Editing a minibinder against a Dermabacter deaminase-reductase domain protein

The surface this binder covers is a mix of short helices and loops, with aromatic side chains in one area and a run of arginines in another. It belongs to a bacterial bifunctional deaminase-reductase C-terminal domain-containing protein from Dermabacter. The binder has 76 residues, arranged as an N-terminal loop and two helices. All structures and binding changes here come from a computational model of the interface, and none is measured.

Target sequence: MASHAHDKNTPLTRLIGAGVPVTPEEFRLDDEGARALGSLLAFPSDRVHVRSMMNQSLDGAIAGGDGTSASLSNPWDFFTLTVLRALADIIVCGANTVRSEDYRRPSGRPALRTEALRPRGAEFPALAIVTTSGEIPEHIDQAWPTFLICPPGRGTHVARVSGFESEAIIEAGRAQEIVRALAERGFLGIQVEGGPRVNGMFAEDEAFDELVWTRSAITVGGDAPRASVGSAHHLAWRLADLFHSPGAQIERYVRTHPKETP

Starting binder: MYRRRRLSSKEREIRREIQDFLDSIEYPLDEAKYWLRYYKNQNGPDDPDVDEFIEALKELKELVREIYRFLDRIFR

Predicted structure:
């Protein structure tokens, strides 16, 4: 008999809340579940908040043999991703990840189209691409509000290569400068979706307020990079929420101590 | 650089309804793709029929996205 754990009706189940075991709370993979999960994971409306979102295998891979996350795919992570993107004001991602994962403007979730859930109140999240070269994939929808983030002094070069206007180009050498520049543009709910170097940039500058990471229930082996690479650092995290499904665990972590301004 | 085009409140309502319809098509295509990938990951070796179905879903999604681009041109 097929396992009911793989049924389309199998929900995400919250087992840890506010850091402690709770009465299990189910989030069906439908509009009602999306509203409930969206309410739970909404960004603060009154301050900048930086969320990391990643999917990785049990053995720590963020990509399979084809260089993409396709082998990590599961419907519970997909559902969570669609909710998280519907909550964010802006998605921050490295150019290589935009290219390899074929990033497209999220289709949206009408169930989450309320101003109370997305701090900026836009219909869709914007995109910020971290790039040194300014080479931007042609498949990026021209209607998708997009910014380019590049090292200090690279702005003119990136503008020339990309064709983007100077107002859409942000020169920043550290993650906190990126966050400040986005906040100045009215983006309060900031979701960082990788890749490994961008995650490392944000981690080493202590720019993440929370992690919402998926652990997919597979192993892939190989030489895939870690979720975060860059300068060595040591940051402690506390598990705030755990959502269980047959195919993946979604883990929400917050800083052990409140983030300090450097 | 992106700036939301100015639309009347009636035009915004019409655009939203069409957008919701397109979302109602695109989301099930993505959902099916993620379920097929999950099935494939759970059952081992490549299955050419599943791979072909995933490619067909991707093709349909591209057509939907062409309609999104057309919508954006009409309501700019």
């Amino acid at each position: 008999m097929a396992s009911h754990a793989h049924d389309k009706n199998t929900p995400l189940t919250r087992l840890i809340g506010a850091g402690v075991p709770v009465t299990p709370e189910e989030f069906r993979l439908d509009d009602e579940g999306a509203r409930a999960l969206g309410s739970l994971l909404a960004f603060p409306s009154d301050r900048v908040h930086v969320r990391s979102m990643m999917n990785q295998s049990l053995d720590g891979a963020i990509a399979g043999g084809d260089g993409t996350s396709a082998s990590l795919s599961n419907p519970w992570d997909f559902f969570t991703l669609t909710v998280l993107r519907a909550l964010a004001d802006i998605i921050v991602c490295g150019a290589n990840t935009v290219r390899s994962e074929d990033y497209r403007r999220p289709s949206g979730r009408p169930a989450l189209r309320t101003e109370a859930l997305r701090p900026r109140g836009a219909e869709f999240p914007a995109l910020a691409i971290v790039t040194t070269s300014g080479e931007i994939p042609e498949h990026i929808d021209q209607a998708w509000p997009t910014f380019l983030i590049c090292p200090p002094g690279r702005g003119t070069h990136v503008a020339r290569v990309s064709g983007f206007e100077s107002e859409a180009i942000i020169e920043a050498g550290r993650a906190q400068e990126i966050v400040r520049a986005l906040a100045e543009r009215g983006f309060l709910g900031i979701q960082v979706e990788g890749g490994p170097r961008v995650n490392g940039m944000f981690a080493e500058d202590e720019a993440f307020d929370e992690l919402v990471w998926t652990r997919s229930a597979i192993t892939v082996g190989g030489d895939a990079p870690r979720a975060s690479v860059g300068s060595a650092h040591h940051l402690a995290w506390r598990l705030a929420d755990l959502f269980h499904s047959p195919g993946a665990q979604i883990e929400r972590y917050v800083r052990t101590h409140p983030k300090e301004t450097p | 650089m992106y700036r939301r085009r100015r639309l009347s409140s009636k035009e915004r309502e019409i655009r939203r309804e069409i957008q919701d319809f397109l979302d109602s098509i695109e989301y099930p295509l993505d959902e099916a793709k993620y379920w097929l990938r999950y099935y494939k990951n759970q059952n081992g070796p490549d299955d050419p029929d599943v791979d072909e179905f995933i490619e067909a879903l991707k093709e349909l999604k591209e057509l939907v996205r062409e309609i999104y681009r057309f919508l954006d041109r009409i309501f700019r």

Each round edits the parent sequence, meaning the best binder so far, and is compared with it. Edits always refer to binder positions.

Q: In round 1, what does D23S+W35Y+N41L do to the first helix's interface?

A: It is strongly disfavored by the calculation, and the starting sequence stays. Before the edits, binder Asp23 forms a salt bridge with target Arg113, Trp35 lies against a target patch including Pro75 and Trp76, and Asn41 hydrogen-bonds to the backbone of target Ser71. The edits remove a charge, shrink a ring and replace a polar amide with a hydrocarbon. The model cannot place the resulting binder reliably, so the new contacts are unknown.

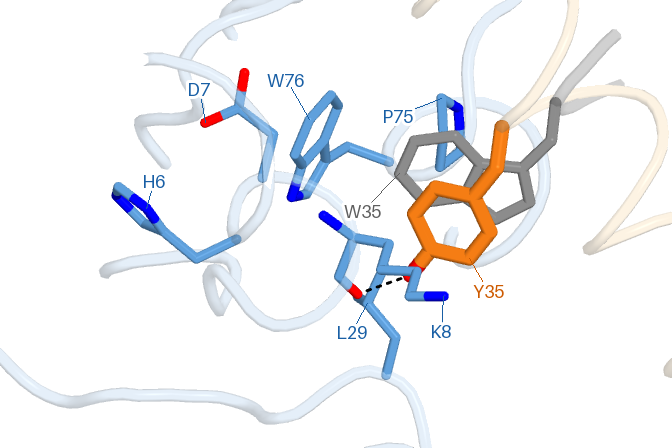
W35Y near target Lys8, Pro75 and Trp76, with the old side chain gray, the new one orange and target residues blue. Here and below, any dashes link polar atoms that lie close in one sampled model; the description keeps to bonds found in a majority of the models.

Q: How does M1L+E26K+R37F fare in round 2?

A: Predicted binding is essentially unchanged, and the edits are not kept. In the binder's N-terminal loop, Leu1 loses methionine's contact with target Glu165. On the first helix, Lys26 only grazes target Ser107, where glutamate rested, and Phe37 meets target Ala70 and Ser71 instead of Ala70 and Ser73. The binder also shifts, and gains and losses elsewhere may cancel.

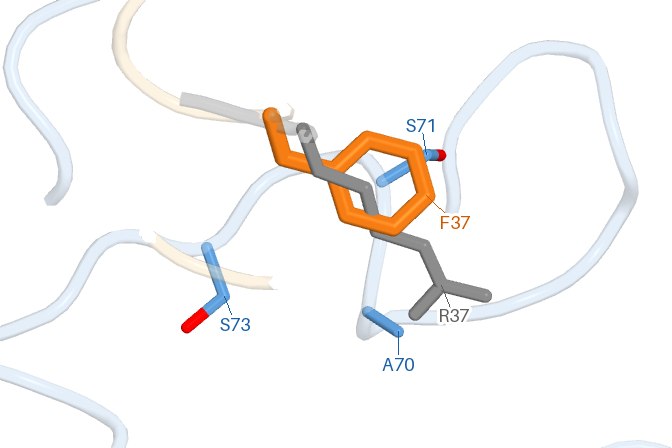
R37F beside target Ala70, Ser71 and Ser73.

Q: Round 3 makes D20T+Y34S on the first helix. What follows?

A: The modelled interface improves, and this becomes the parent sequence. Binder Thr20 touches target Arg113 without aspartate's salt bridge, while Ser34 keeps tyrosine's contact with target Phe78 but leaves Ser73 and Asn74. Those local losses do not explain the gain. The binder shifts, however, forming salt bridges from its Arg16 to target Glu123 and from its Asp23 to target Arg105. Smaller side chains may allow a better seating.

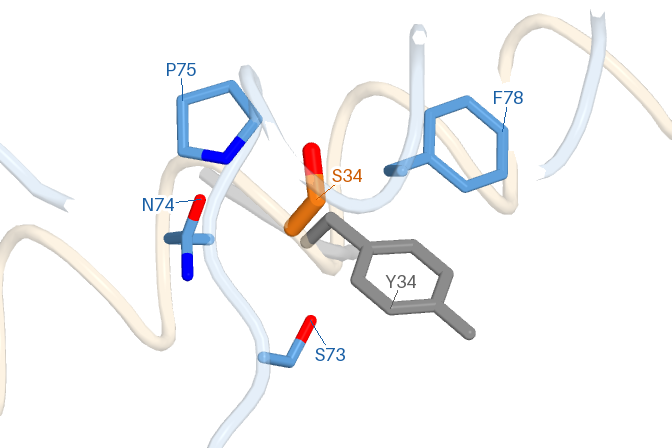
Y34S with target Ser73, Asn74, Pro75 and Phe78.

Q: What happens with D23E+R65K in round 4?

A: The pair is inferior by the score and is dropped. Binder Glu23 retains the salt bridges to target Arg105 and Arg113, though it no longer nestles against Arg113. On the second helix, Lys65 pairs with target Asp102 as arginine does. Binder Gln19 also loses contact with target Arg105. With charges preserved, side-chain length or shape may matter, but the contacts offer little explanation.

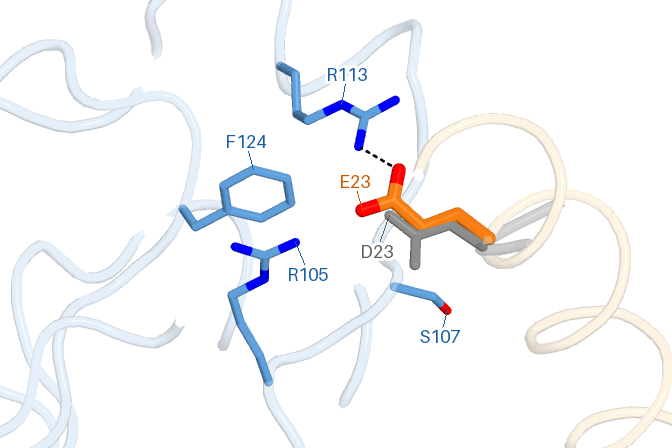
D23E among target Arg105, Ser107, Arg113 and Phe124.

Q: And R4Y+D23N+D30H in round 5?

A: Predicted binding is sharply reduced, so the parent sequence stands. In the binder's loop, Tyr4 makes fuller contact with target Gln142 than arginine does and reaches Ala143. On the first helix, His30 still meets target Phe78. Asn23, however, loses the salt bridges to target Arg105 and Arg113. Asparagine has roughly aspartate's shape without its charge, making that loss the likeliest cause, although the edit is not tested alone.

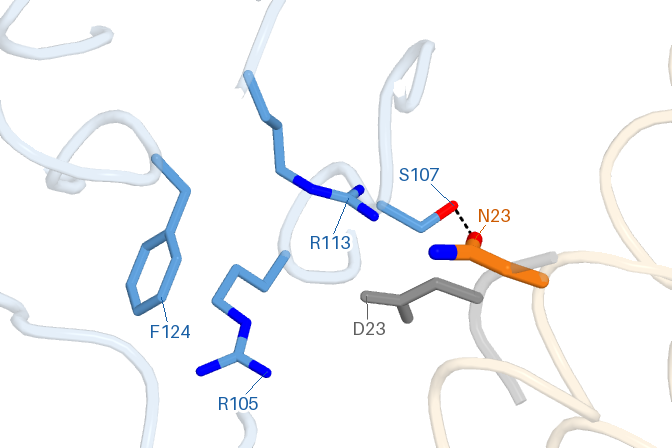
D23N with target Arg105, Ser107 and Arg113.

Q: Round 6 combines R15M+R65K. How does it compare?

A: The calculation disfavors it, and it is set aside. Binder Arg15, on the first helix, only brushes target Ala143, and methionine finds no lasting partner. Lys65 again keeps the salt bridge to target Asp102 and the contact with Arg104. The contacts do not account for the decline. R65K is shared with round 4, which makes it a suspect without proving the case.

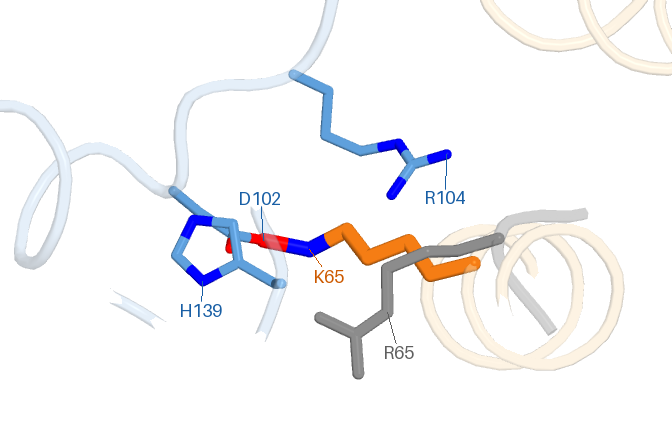
R65K near target Asp102, Arg104 and His139.

Q: What comes of T20D+R65S in round 7?

A: The modelled interface deteriorates, and neither edit is carried forward. Binder Asp20 regains its salt bridge with target Arg113 but sits near Glu123, another negative charge. Ser65 loses the bridge to target Asp102 and hardly reaches Arg104. Repulsion at one site or lost contact at the other could be responsible.

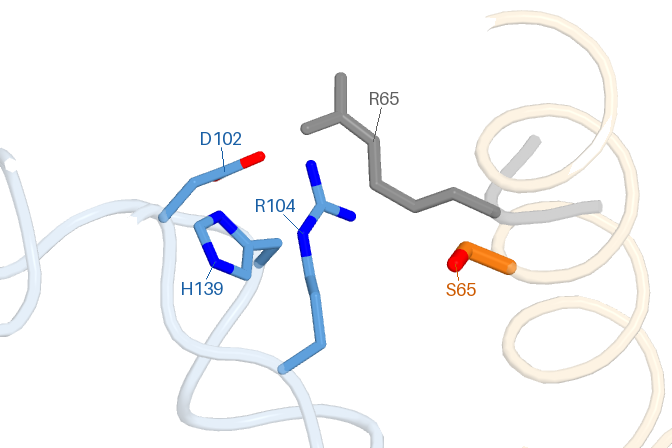
R65S with target Asp102, Arg104 and His139.

Q: In round 8, what is the effect of Y2R+Y27F+R37Y?

A: This set is favored by the calculation and becomes the parent sequence. Binder Tyr2 has no stable partner, whereas Arg2 forms a salt bridge with target Asp141, lies against Phe164 and hydrogen-bonds to the backbones of Ile136 and Ser162. Its own backbone also bonds to Asp141. Arginine's long arm and multiple hydrogen-bond donors suit such a site.

On the binder's first helix, Phe27 gives up tyrosine's hydrogen bond to target Arg109 but stays against that residue, Phe78 and Thr82. Tyr37 adds target Ser71 to the existing Ala70 and Ser73 contacts. Arg2 looks like the main contributor, though the three edits arrive together.

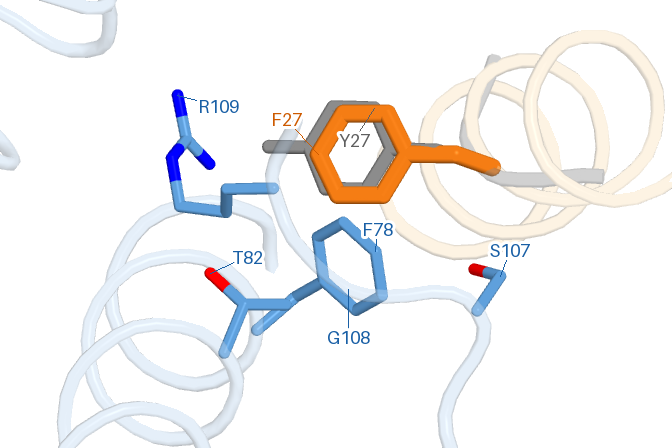
Y27F beside target Phe78, Thr82 and Arg109.

Q: How does R3K+Q19M do in round 9?

A: The pair is predicted to be tolerated, with no clear gain, and is not adopted. In the binder's loop, Lys3 rests on target Glu165 just as arginine does. On the first helix, Met19 settles against target Ala143, while glutamine only skims Ala143 and Arg105. Both positions appear to allow some variation.

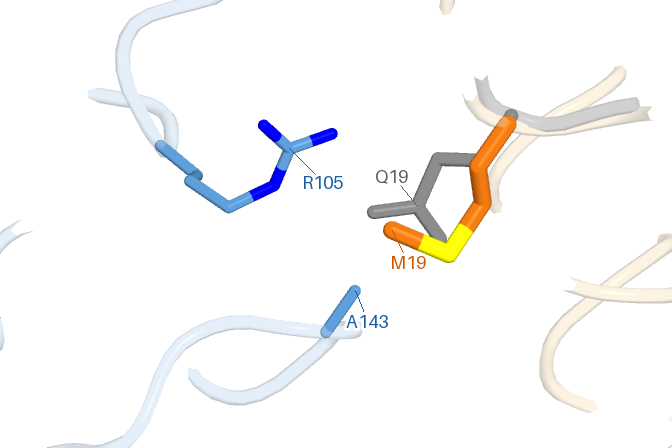
Q19M near target Arg105 and Ala143.

Q: Round 10 tries M1G+W35V. What is the result?

A: Predicted binding holds about level, and the parent sequence is retained. Binder Gly1 loses methionine's contacts with target Asp141 and Pro145 but keeps the backbone hydrogen bonds to Thr146 and Glu165, which need no side chain. Val35 touches only target Pro75, whereas tryptophan also reaches His4, Asp7, Lys8 and Trp76. That broad contact seems dispensable here, although a new bond from binder Arg2 to the backbone of target Glu138 may compensate.

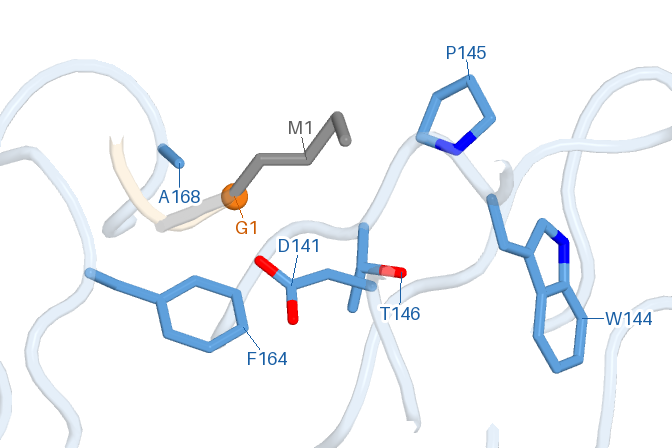
M1G with target Asp141, Trp144, Pro145 and Thr146.

Q: What about M1Y+R3Q+R69Y in round 11?

A: The combination is predicted to be damaging and is discarded. Binder Tyr1 keeps target Pro145 and the backbone bond to Glu165, but loses the Asp141 contact and the bond to Thr146. Gln3 still touches target Glu165. On the second helix, Tyr69 removes a positive charge near target Arg104 without finding a partner. Since glycine preserves both backbone bonds at position 1, the bulky ring may be disturbing the loop's fit.

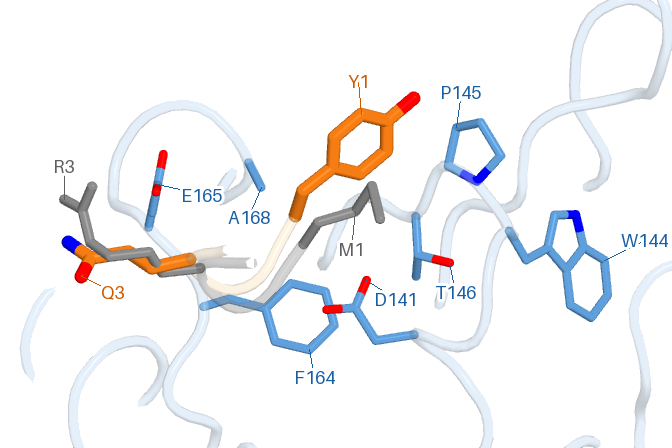
M1Y+R3Q near target Asp141, Pro145, Thr146 and Glu165.

Q: Where does R2Q+R16K+E31A lead in round 12?

A: Predicted binding is reduced, leaving the parent sequence in place. Binder Gln2 loses arginine's whole network around target Asp141 and merely grazes Glu165. On the first helix, Lys16 loses the salt bridge to target Glu123, while Ala31 keeps glutamate's contact with Phe78. The result fits an important role for Arg2, but the loss at position 16 may contribute.

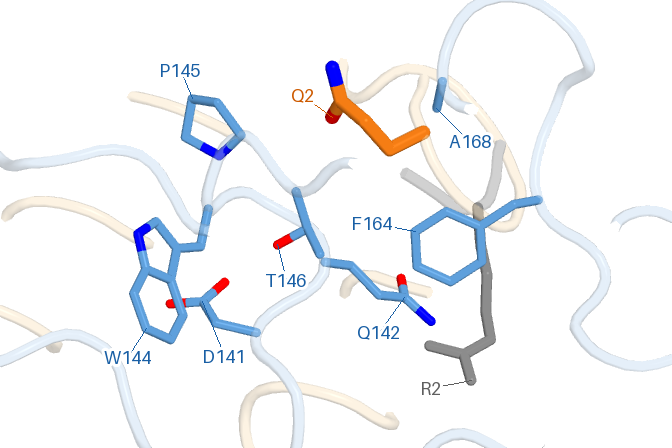
R2Q with target Asp141, Gln142, Pro145 and Phe164.

Q: How is R4Q+F27V judged in round 13?

A: It is inferior by the score and goes no further. Binder Arg4 by now has a salt bridge to target Asp141, which neutral glutamine cannot keep. Val27 makes only glancing contact with target Phe78, Ser107 and Gly108, and seems too short to fill the ring's place against Phe78, Thr82 and Arg109. Binder Asp23 also loses its bridge to target Arg105.

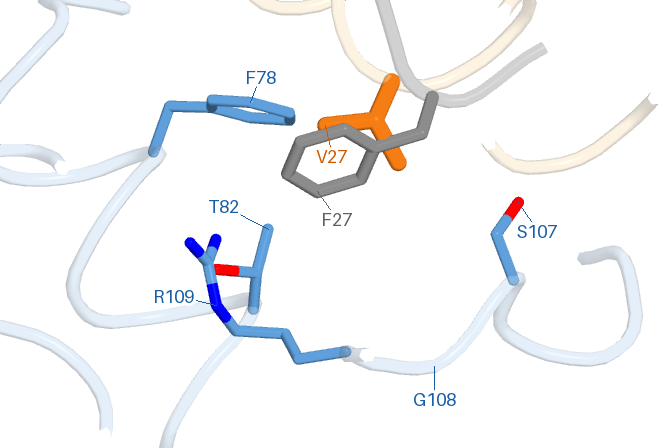
F27V among target Phe78, Thr82, Ser107, Gly108 and Arg109.

Q: What does R16I+Y68K do in round 14?

A: The modelled interface deteriorates, so the edits are dropped. Binder Ile16 cannot replace arginine's salt bridge to target Glu123. On the second helix, Lys68 loses tyrosine's faint contact with target Arg105. The bridge is the more obvious loss, and it also disappears in round 12.

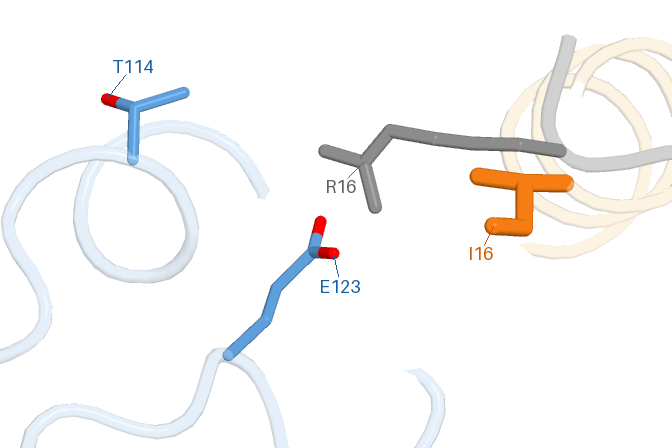
R16I near target Thr114 and Glu123.

Q: Round 15 introduces S24D+R65H. How does the model respond?

A: Predicted binding is improved, giving a new parent sequence. On the binder's first helix, Ser24 has no regular partner, but Asp24 takes over the salt bridge to target Arg113 from Asp23. His65 gives up the bridge to target Asp102 and hydrogen-bonds to Arg104 while staying against it. Largely neutral histidine may suit that neighbor by avoiding repulsion while offering more contact than serine. Either edit could carry the gain.

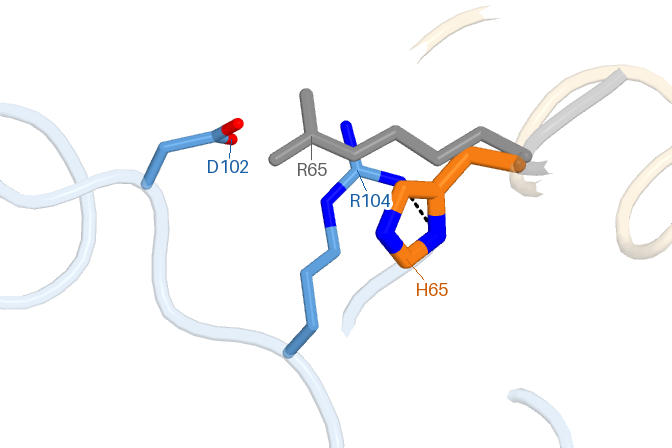
R65H beside target Asp102 and Arg104.

Q: What is the outcome of A32E+R69D in round 16?

A: The pair is predicted to be advantageous and is kept. On the binder's first helix, Glu32 reaches target Lys8 for a salt bridge where alanine has no steady contact. On the second, Asp69 turns a like-charge encounter with target Arg104 into a salt bridge and hydrogen-bonds to Gln142. Tyrosine here removes the positive charge without adding attraction, so the acid plausibly matters, though Glu32 may share the credit.

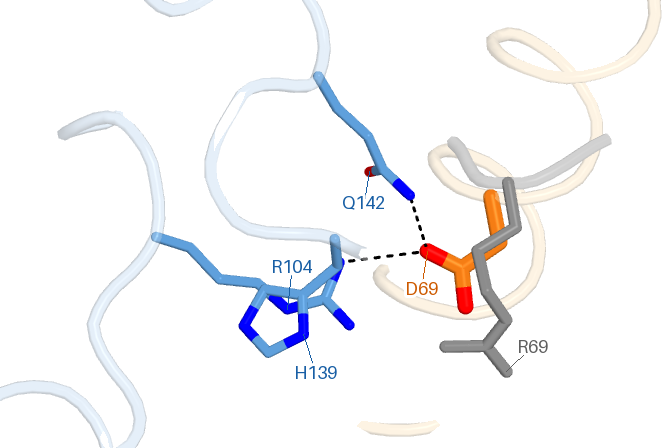
R69D with target Arg104, His139 and Gln142.

This is the best design overall, far superior to the start by the score and with a confidently predicted interface. It carries Y2R+D20T+S24D+Y27F+A32E+Y34S+R37Y+R65H+R69D.

Final binder: MRRRRRLSSKEREIRREIQTFLDDIEFPLDEEKSWLYYYKNQNGPDDPDVDEFIEALKELKELVHEIYDFLDRIFR

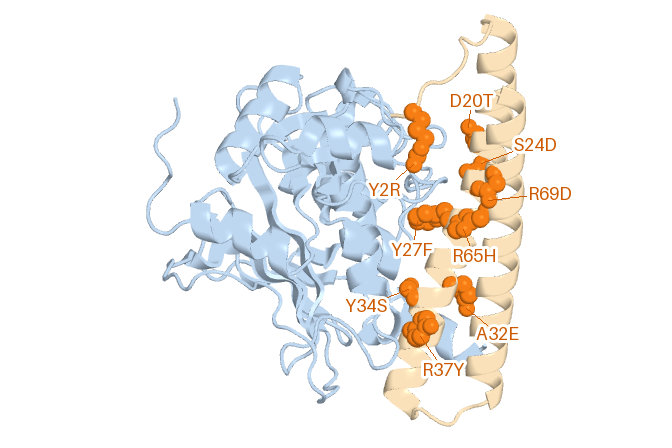
The whole final complex, with the target pale blue, the binder pale orange and side chains that differ from the start shown as orange spheres.

The predictions favor a binder that answers this target's positive charges with acids: Asp23 for target Arg105, Asp24 for Arg113, Asp69 for Arg104 and Glu32 for Lys8, with binder His65 also bonding to Arg104. Around target Asp141, they favor the opposite charge, supplied by binder Arg2 and Arg4, while position 1 appears to contribute mainly through its backbone. An aromatic ring at binder position 27 suits the patch formed by target Phe78, Thr82 and Arg109. Binder Tyr37 and Tyr38 cover the target's surface from Ala70 to Trp76, and the small Thr20 and Ser34 accompany a favorable shift in seating.

Since every round combines edits, the cautions are inferences too. The predictions argue most strongly against removing the charge at binder position 23. They also discourage replacing the binder's arginines at 2, 4 and 16, shrinking the ring at 27, putting tyrosine at 1, or using lysine or serine at 65.